Target, a cupin type-2 domain-containing protein from Betaproteobacteria: MEHPKGYVRRIVTGHDAEGNAIVTHDGAAPSVHSNPLRVGFYLTNLWHTDAMPAPIDNSPDTTSRPLQLEPPKNGTVVRIIEFGPEGEWLHKLAQNEAKSVFGSMGTNKASTYEAGAHPLMHRTETVDYAVVLEGEIYLVLDKEERLMKQGDFLVERGTNHAWSNRSGKPCKMLFVLIDGKFDPEIQKRF

Starting binder, a 63-residue minibinder: MSEEDKKILKILKKVVEEIMKDPELREEAYEPMKDSYESLIELNPNDELAQGALEILDEVYNS

Here is the predicted structure of the unmutated complex.
């Protein structure tokens, strides 16, 4: 059966009362988010951890919380994002509306858009691991860009960036965001 | 529908009206926007924001 865009099957394991490994969730990941101003965009949160070291317990579904782009303090979030192909009309969103797009993802402070930059430039105080699962996409930085293709991996250390899908087809990426702390000498420059 | 959702729809209407004034953008944007909003409704038939977005898109496109 063909699934709608944004669908992700998620399997979560845990322990029964006797300590045996079991499956606690198997089905469509329920935490799917989008914004009509960001067409073809689907953000599906898969899990959160709220501390480091991560608790290993039988907690309820950690995606049963309001959407927030950043991970929990001292924690992590893992998600799959589908990026629709960009059209020229994305540029009509301009800086005045970019913060509203990130606000729908639980953050107004992540947006770093300035005139002349990609309208969805943003930064989080995180170290991110990311991989392209399907399709291709440009990673856009302040002074350079890199095309990422299926299987390419990114370690992103709190850098200002945007994602630009110029391929004409959807791109699906996995992200793990790890709550971090900027070196003050770097942070003071932005 | 939340106040944030109403704000998003208000912004969307302005953007769609701008897009539809430009013939090239109109033809480029309509199907991707429609497909996106319909996919969201398929995921959650009670997604009032996606329903409102689709209504705005069709209203402005056909006006």
């Amino acid at each position: 059966m063909e699934h709608p865009k944004g669908y992700v099957r998620r399997i979560v394991t845990g322990h029964d009362a006797e300590g045996n490994a079991i499956v606690t969730h198997d089905g469509a990941a329920p935490s799917v988010h989008s914004n009509p101003l960001r067409v073809g965009f689907y953000l599906t949160n898969l899990w959160h951890t709220d501390a480091m070291p991560a608790p290993i317990d039988n907690s309820p579904d950690t995606t049963s919380r309001p959407l927030q782009l950043e991970p929990p303090k001292n924690g992590t979030v893992v998600r799959i994002i589908e990026f629709g192909p960009e059209g020229e009309w994305l540029h009509k969103l301009a800086q005045n509306e970019a913060k509203s797009v990130f606000g729908s993802m639980g953050t107004n402070k992540a947006s770093t858009y300035e005139a002349g930059a990609h309208p969805l430039m943003h930064r989080t105080e995180t170290v991110d691991y990311a991989v392209v699962l399907e399709g291709e996409i440009y990673l856009v930085l302040d002074k350079e860009e890199r095309l990422m293709k299926q299987g390419d991996f990114l370690v992103e250390r709190g850098t200002n960036h945007a994602w630009s899908n110029r391929s004409g087809k959807p791109c699906k990426m996995l992200f793990v965001l790890i709550d971090g702390k900027f070196d003050p000498e770097i942070q003071k420059r932005f | 529908m939340s106040e944030e959702d109403k704000k998003i729809l208000k912004i969307l209407k302005k953007v769609v009206e701008e897009i539809m004034k430009d013939p090239e953008l109109r033809e480029e944007a309509y199907e991707p926007m429609k497909d996106s909003y319909e996919s969201l409704i398929e995921l959650n038939p009670n997604d009032e924001l996606a329903q409102g977005a689709l209504e705005i898109l069709d209203e402005v496109y056909n006006s």

The site centred on a target loop running through Ser34, Asn35, Pro36, Leu37, Val39 and Gly40, flanked by Tyr42 on a strand and by a helical patch around Trp89 and Leu93. The binder's first and second helices lay across this surface, and its third touched target Pro36. All structures and binding outcomes here were predicted by a model, and none was measured experimentally.

## Round 1: Leu12 and Pro32

Changing binder Leu12 to Lys and Pro32 to Val sent computed binding down sharply. Leu12 had rested on target Pro36 and Leu37, while Pro32 only grazed target Val39. The variant could not be placed reliably on the target. A charge against the nonpolar loop may have been costly, but the changes were not separated.

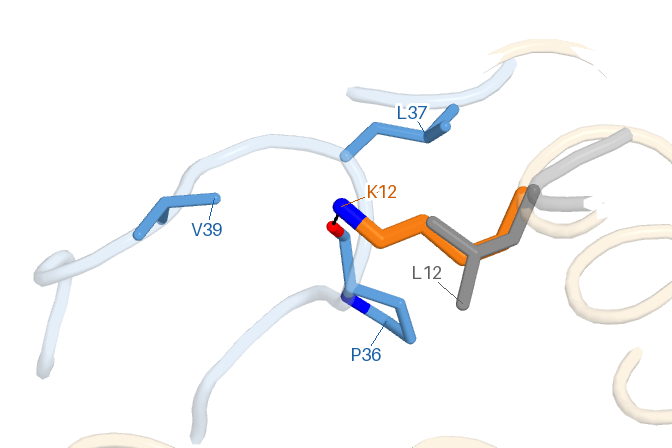
Leu12 to Lys near target Pro36, Leu37 and Val39, with the old side chain gray, the new one orange and target residues blue. Only one of the repeated predictions is pictured each time, with dashes for its possible hydrogen bonds; some don't hold up in repeat predictions, and the text doesn't count them.

## Round 2: Ile8, Leu25 and Asp35

Binder Ile8 to Leu, Leu25 to Phe and Asp35 to Ser left computed binding about level. Leu8 gave up isoleucine's close fit against target Pro36 and Leu37, whereas Phe25 extended from target Glu88 to Trp89 and Lys92. Position 35 remained marginal. Gains and losses may have cancelled, and the template stayed.

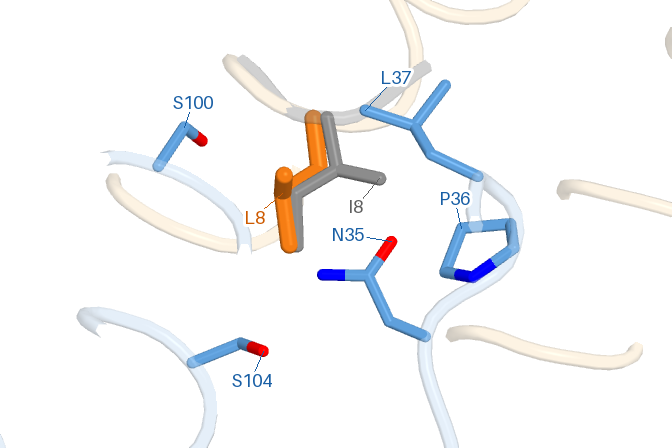
Ile8 to Leu, with target Asn35, Pro36, Leu37, Ser100 and Ser104.

## Round 3: Ala53

With binder Ala53 changed to Met, computed binding went far down. Methionine still touched target Pro36, but binder Ile8 lost target Pro36 and Leu37, and Ile11 lost Leu37 too. The longer side chain probably crowded the loop away from the first helix.

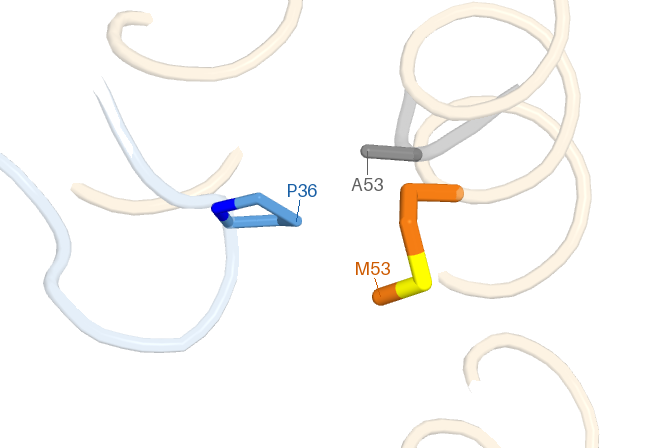
Ala53 to Met beside target Pro36.

## Round 4: Ser36

Binder Ser36 to His raised computed binding. Serine had hydrogen-bonded to target Tyr42 and the Gly40 backbone. Histidine kept those partners, added bonds to target Ser34 and the backbone of Asn35 and Arg38, and packed against Val39, Gly40 and Tyr42. Its ring, able to donate and accept hydrogen bonds, seemed to span a gap that serine left open. Although binder Leu12 lost target Pro36, this design became the template.

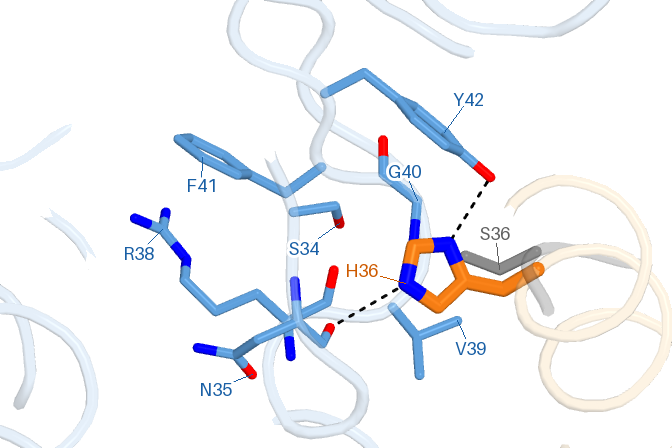
Ser36 to His among target Ser34, Asn35, Arg38, Val39, Gly40, Phe41 and Tyr42.

## Round 5: Met33

Computed binding went down when binder Met33 was changed to Lys. Both side chains lay against target Trp89, but lysine brought a charge to a largely nonpolar patch, a plausible penalty. The binder's Val15 also lost target Lys92, and its Ser39 lost target Tyr42.

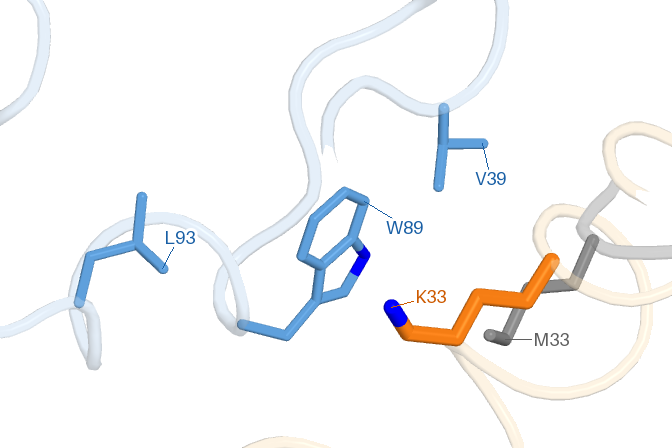
Met33 to Lys near target Val39, Trp89 and Leu93.

## Round 6: Met33

Binder Met33 to Trp lowered computed binding. Tryptophan reached target Val39 as well as Trp89, while target Lys92 traded binder Val15 for Ile19. The added contact does not explain the decline, though the double ring may have been too bulky to sit comfortably.

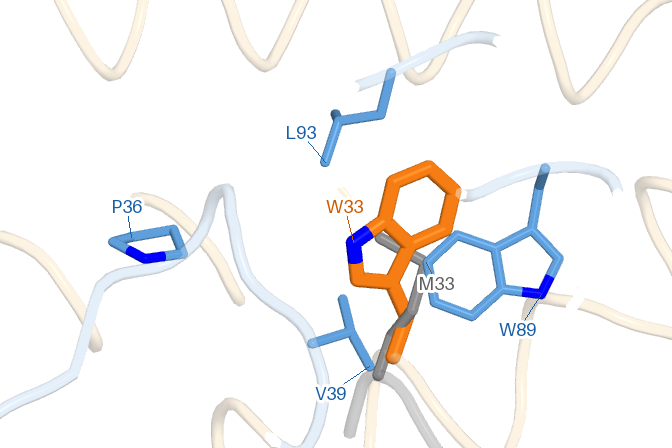
Met33 to Trp, with target Pro36, Val39, Trp89 and Leu93.

## Round 7: Ala53

Binder Ala53 to Met, now on the His36 template, brought computed binding down. Methionine lost alanine's contact with target Pro36, binder Ile8 left target Leu37, and binder His36 lost its bond to target Ser34. A new salt bridge from binder Glu18 to target Lys92 did not compensate. Crowding at the loop again seemed likely.

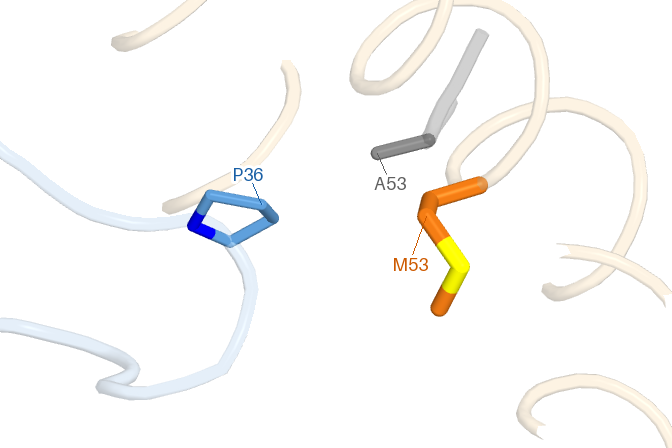
Ala53 to Met on the His36 template, near target Pro36.

## Round 8: Glu4 and Leu49

After binder Glu4 to Asn and Leu49 to Lys, computed binding was essentially unchanged, and the template was retained. Position 4 lost only faint contacts around target Ser100. Lys49 met target Pro36 as leucine had, presumably through its flexible carbon chain, with the charge free to face water.

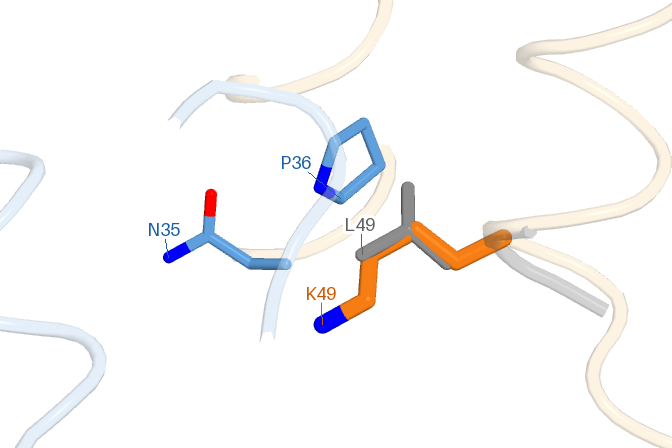
Leu49 to Lys beside target Asn35 and Pro36.

## Round 9: Ile11, Val15 and Ala29

Together, binder Ile11 to Ala, Val15 to Leu and Ala29 to Phe took computed binding down. Ala11 still met target Leu37 and Glu97. Leu15 shifted from target Lys92 and Leu93 to Trp89, where Phe29 also sat while reaching Gly87. Binder Leu25 and Pro32 lost their contacts in that region, suggesting crowding around target Trp89, though no single change could be blamed.

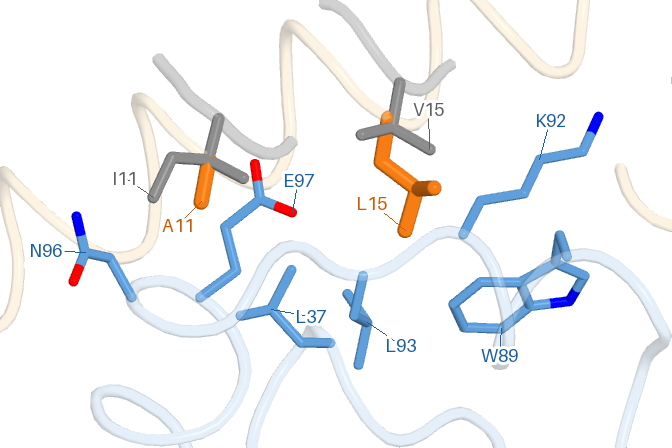
Val15 to Leu and Ile11 to Ala, with target Leu37, Trp89, Lys92, Leu93, Asn96 and Glu97.

## Round 10: Leu12, Pro32 and Glu42

Computed binding held steady with binder Leu12 to Val, Pro32 to Glu and Glu42 to Met. Val12 added target Pro36 to its Leu37 contact, Glu32 added a hydrogen bond to target Trp89, and Met42 stayed against target Pro4. Binder Val15 lost target Lys92. The new contacts brought no net benefit, so the template stood.

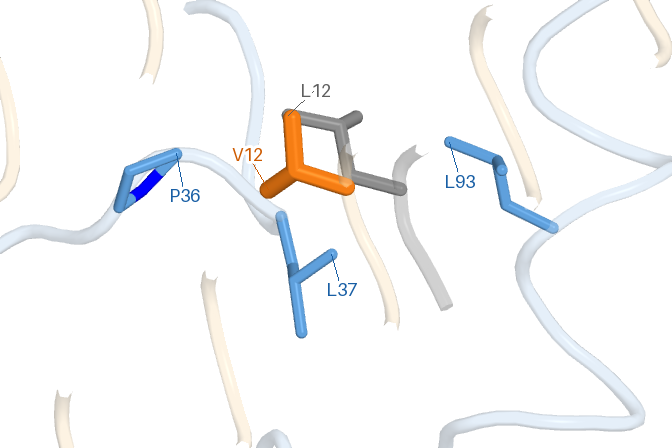
Leu12 to Val near target Pro36, Leu37 and Leu93.

## Round 11: Val15, Met33 and Leu40

Binder Val15 to Ala, Met33 to Phe and Leu40 to Glu moved computed binding up. Where methionine had met only target Trp89, Phe33 also reached Val39 and Leu93. Ala15 kept target Leu93 but released Lys92, perhaps making room for the ring.

Binder position 40 exchanged packing on target Tyr42 for hydrogen bonds to Ser34 and the Asn35 backbone, while binder His36 gave up Ser34. Binder Glu28 also gained a bond to the target Glu88 backbone. The credit could not be divided, and all three changes entered the template.

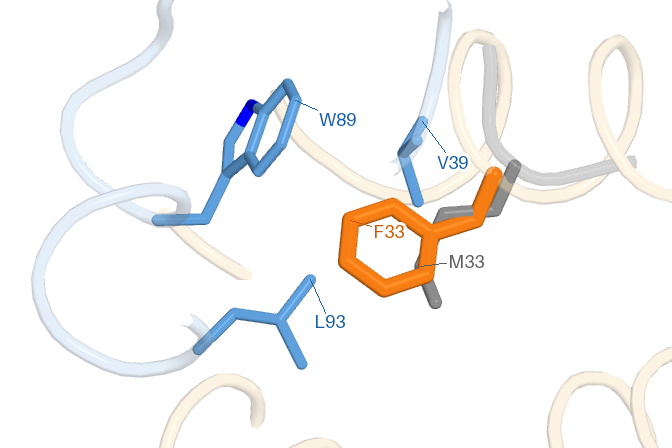
Met33 to Phe among target Val39, Trp89 and Leu93.

## Round 12: Ala53

Changing binder Ala53 to Asp drove computed binding steeply down. Aspartate still touched target Pro36, but binder Ile8 and Ile11 lost target Leu37, and binder Glu40 lost the target Asn35 backbone. As with methionine, extra size probably disturbed the fit, and a charge against proline may have added to the cost.

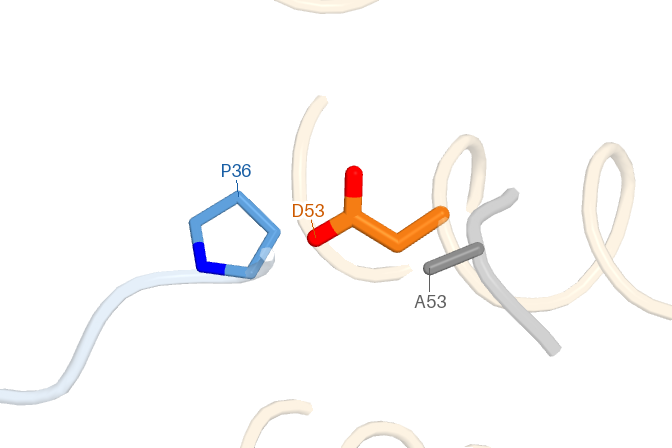
Ala53 to Asp beside target Pro36.

## Round 13: His36 and Leu49

Computed binding went down heavily with binder His36 to Ala and Leu49 to Asn. Alanine lost histidine's hydrogen bonds to target Asn35, Gly40 and Tyr42 and barely reached the surface, while Asn49 came away from target Pro36. Binder Ser39 also lost target Lys5 and Tyr42. Round 4 suggested that removing histidine mattered, but both changes could have contributed.

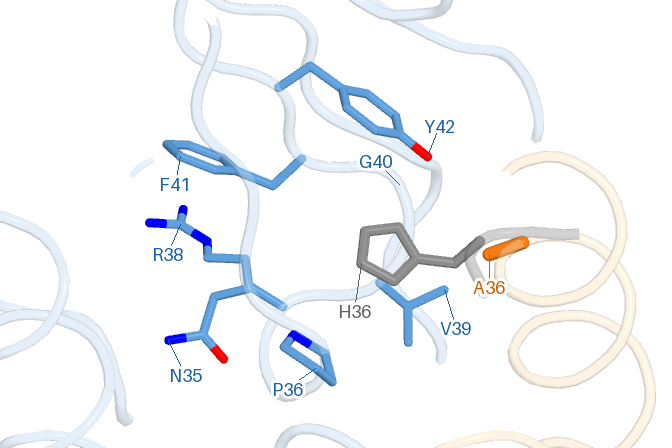
His36 to Ala, with target Asn35, Pro36, Arg38, Val39, Gly40, Phe41 and Tyr42.

## Round 14: Glu31 and Ser39

With binder Glu31 to Lys and Ser39 to Ala, computed binding went up, and both changes joined the template. Position 31 had no stable target contact before or after, Ala39 met target Lys5 and Tyr42 just as serine had, and binder Leu43 lost Tyr42. The contacts do not explain the gain. Alanine's preference for helices or the altered surface charge might have helped.

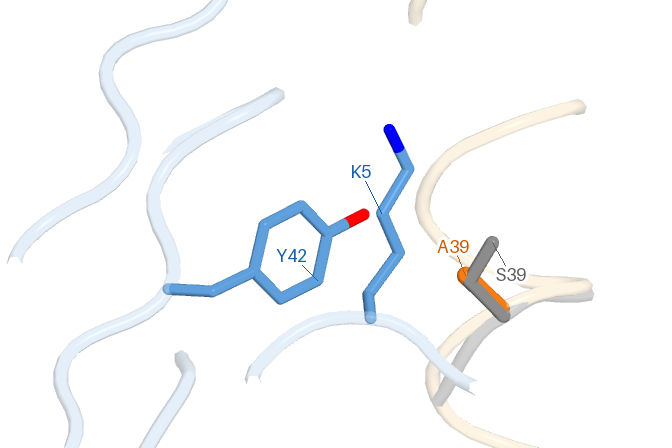
Ser39 to Ala beside target Lys5 and Tyr42.

## Round 15: Phe33

Binder Phe33 to Leu produced a large drop in computed binding. Leucine kept target Trp89 but lost Val39 and Leu93, and binder Glu28 lost its bond to the target Glu88 backbone. This lone change supported the idea that phenylalanine bridged the target's loop and helix, a span leucine seemed too short to cover.

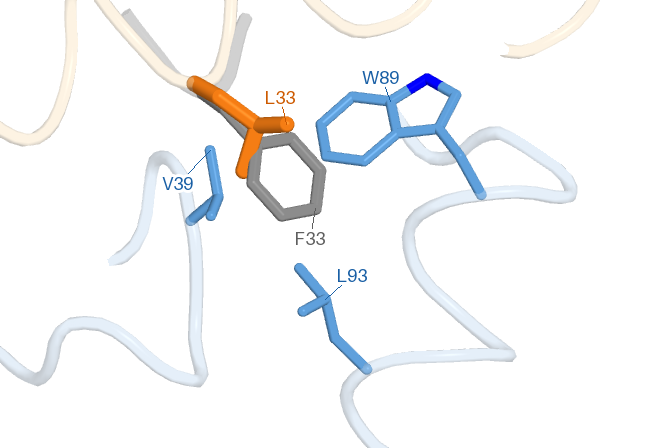
Phe33 to Leu among target Val39, Trp89 and Leu93.

## Round 16: Leu49

When binder Leu49 was changed to Phe, computed binding went far down. The ring still touched target Pro36, but binder Ile8 lost that proline, Ile11 lost target Leu37, and Glu40 lost the target Asn35 backbone. Since flexible lysine had been tolerated in round 8, rigid bulk was the likely problem.

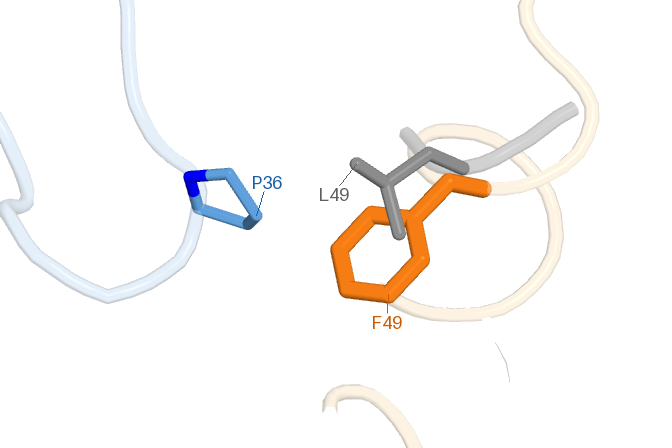
Leu49 to Phe beside target Pro36.

## The final design

The best design came from round 14: MSEEDKKILKILKKAVEEIMKDPELREEAYKPFKDHYEAEIELNPNDELAQGALEILDEVYNS

It carried binder Val15 to Ala, Glu31 to Lys, Met33 to Phe, Ser36 to His, Ser39 to Ala and Leu40 to Glu. Computed binding was far above that of the start, and the interface was modelled with confidence.

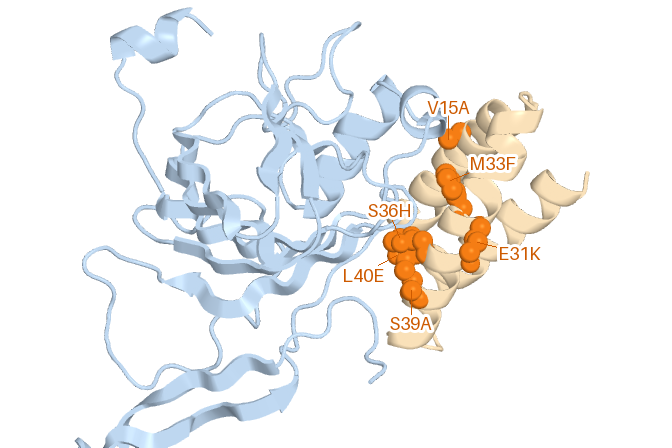
The final complex, with the target pale blue, the binder pale orange and side chains that differ from the start shown as orange spheres.

## What the target wanted

The predictions favored histidine at binder position 36, hydrogen-bonding to target Tyr42 and the loop backbone, and phenylalanine at 33, spanning target Val39, Trp89 and Leu93. Binder Tyr37 and Glu40 supplied further hydrogen bonds to the loop. Ala15, Lys31, Ala39 and Glu40 belonged to favored combinations, but none was tested alone.

Around target Pro36 and Leu37, the modelled interface relied on aliphatic side chains at binder positions 8, 11 and 12, alanine at 53, and leucine or possibly lysine at 49. The predictions argued against methionine or aspartate at 53, phenylalanine at 49, and lysine, leucine or tryptophan at 33. They also cautioned, from combined changes only, against a charge at 12 and extra bulk at 15 and 29.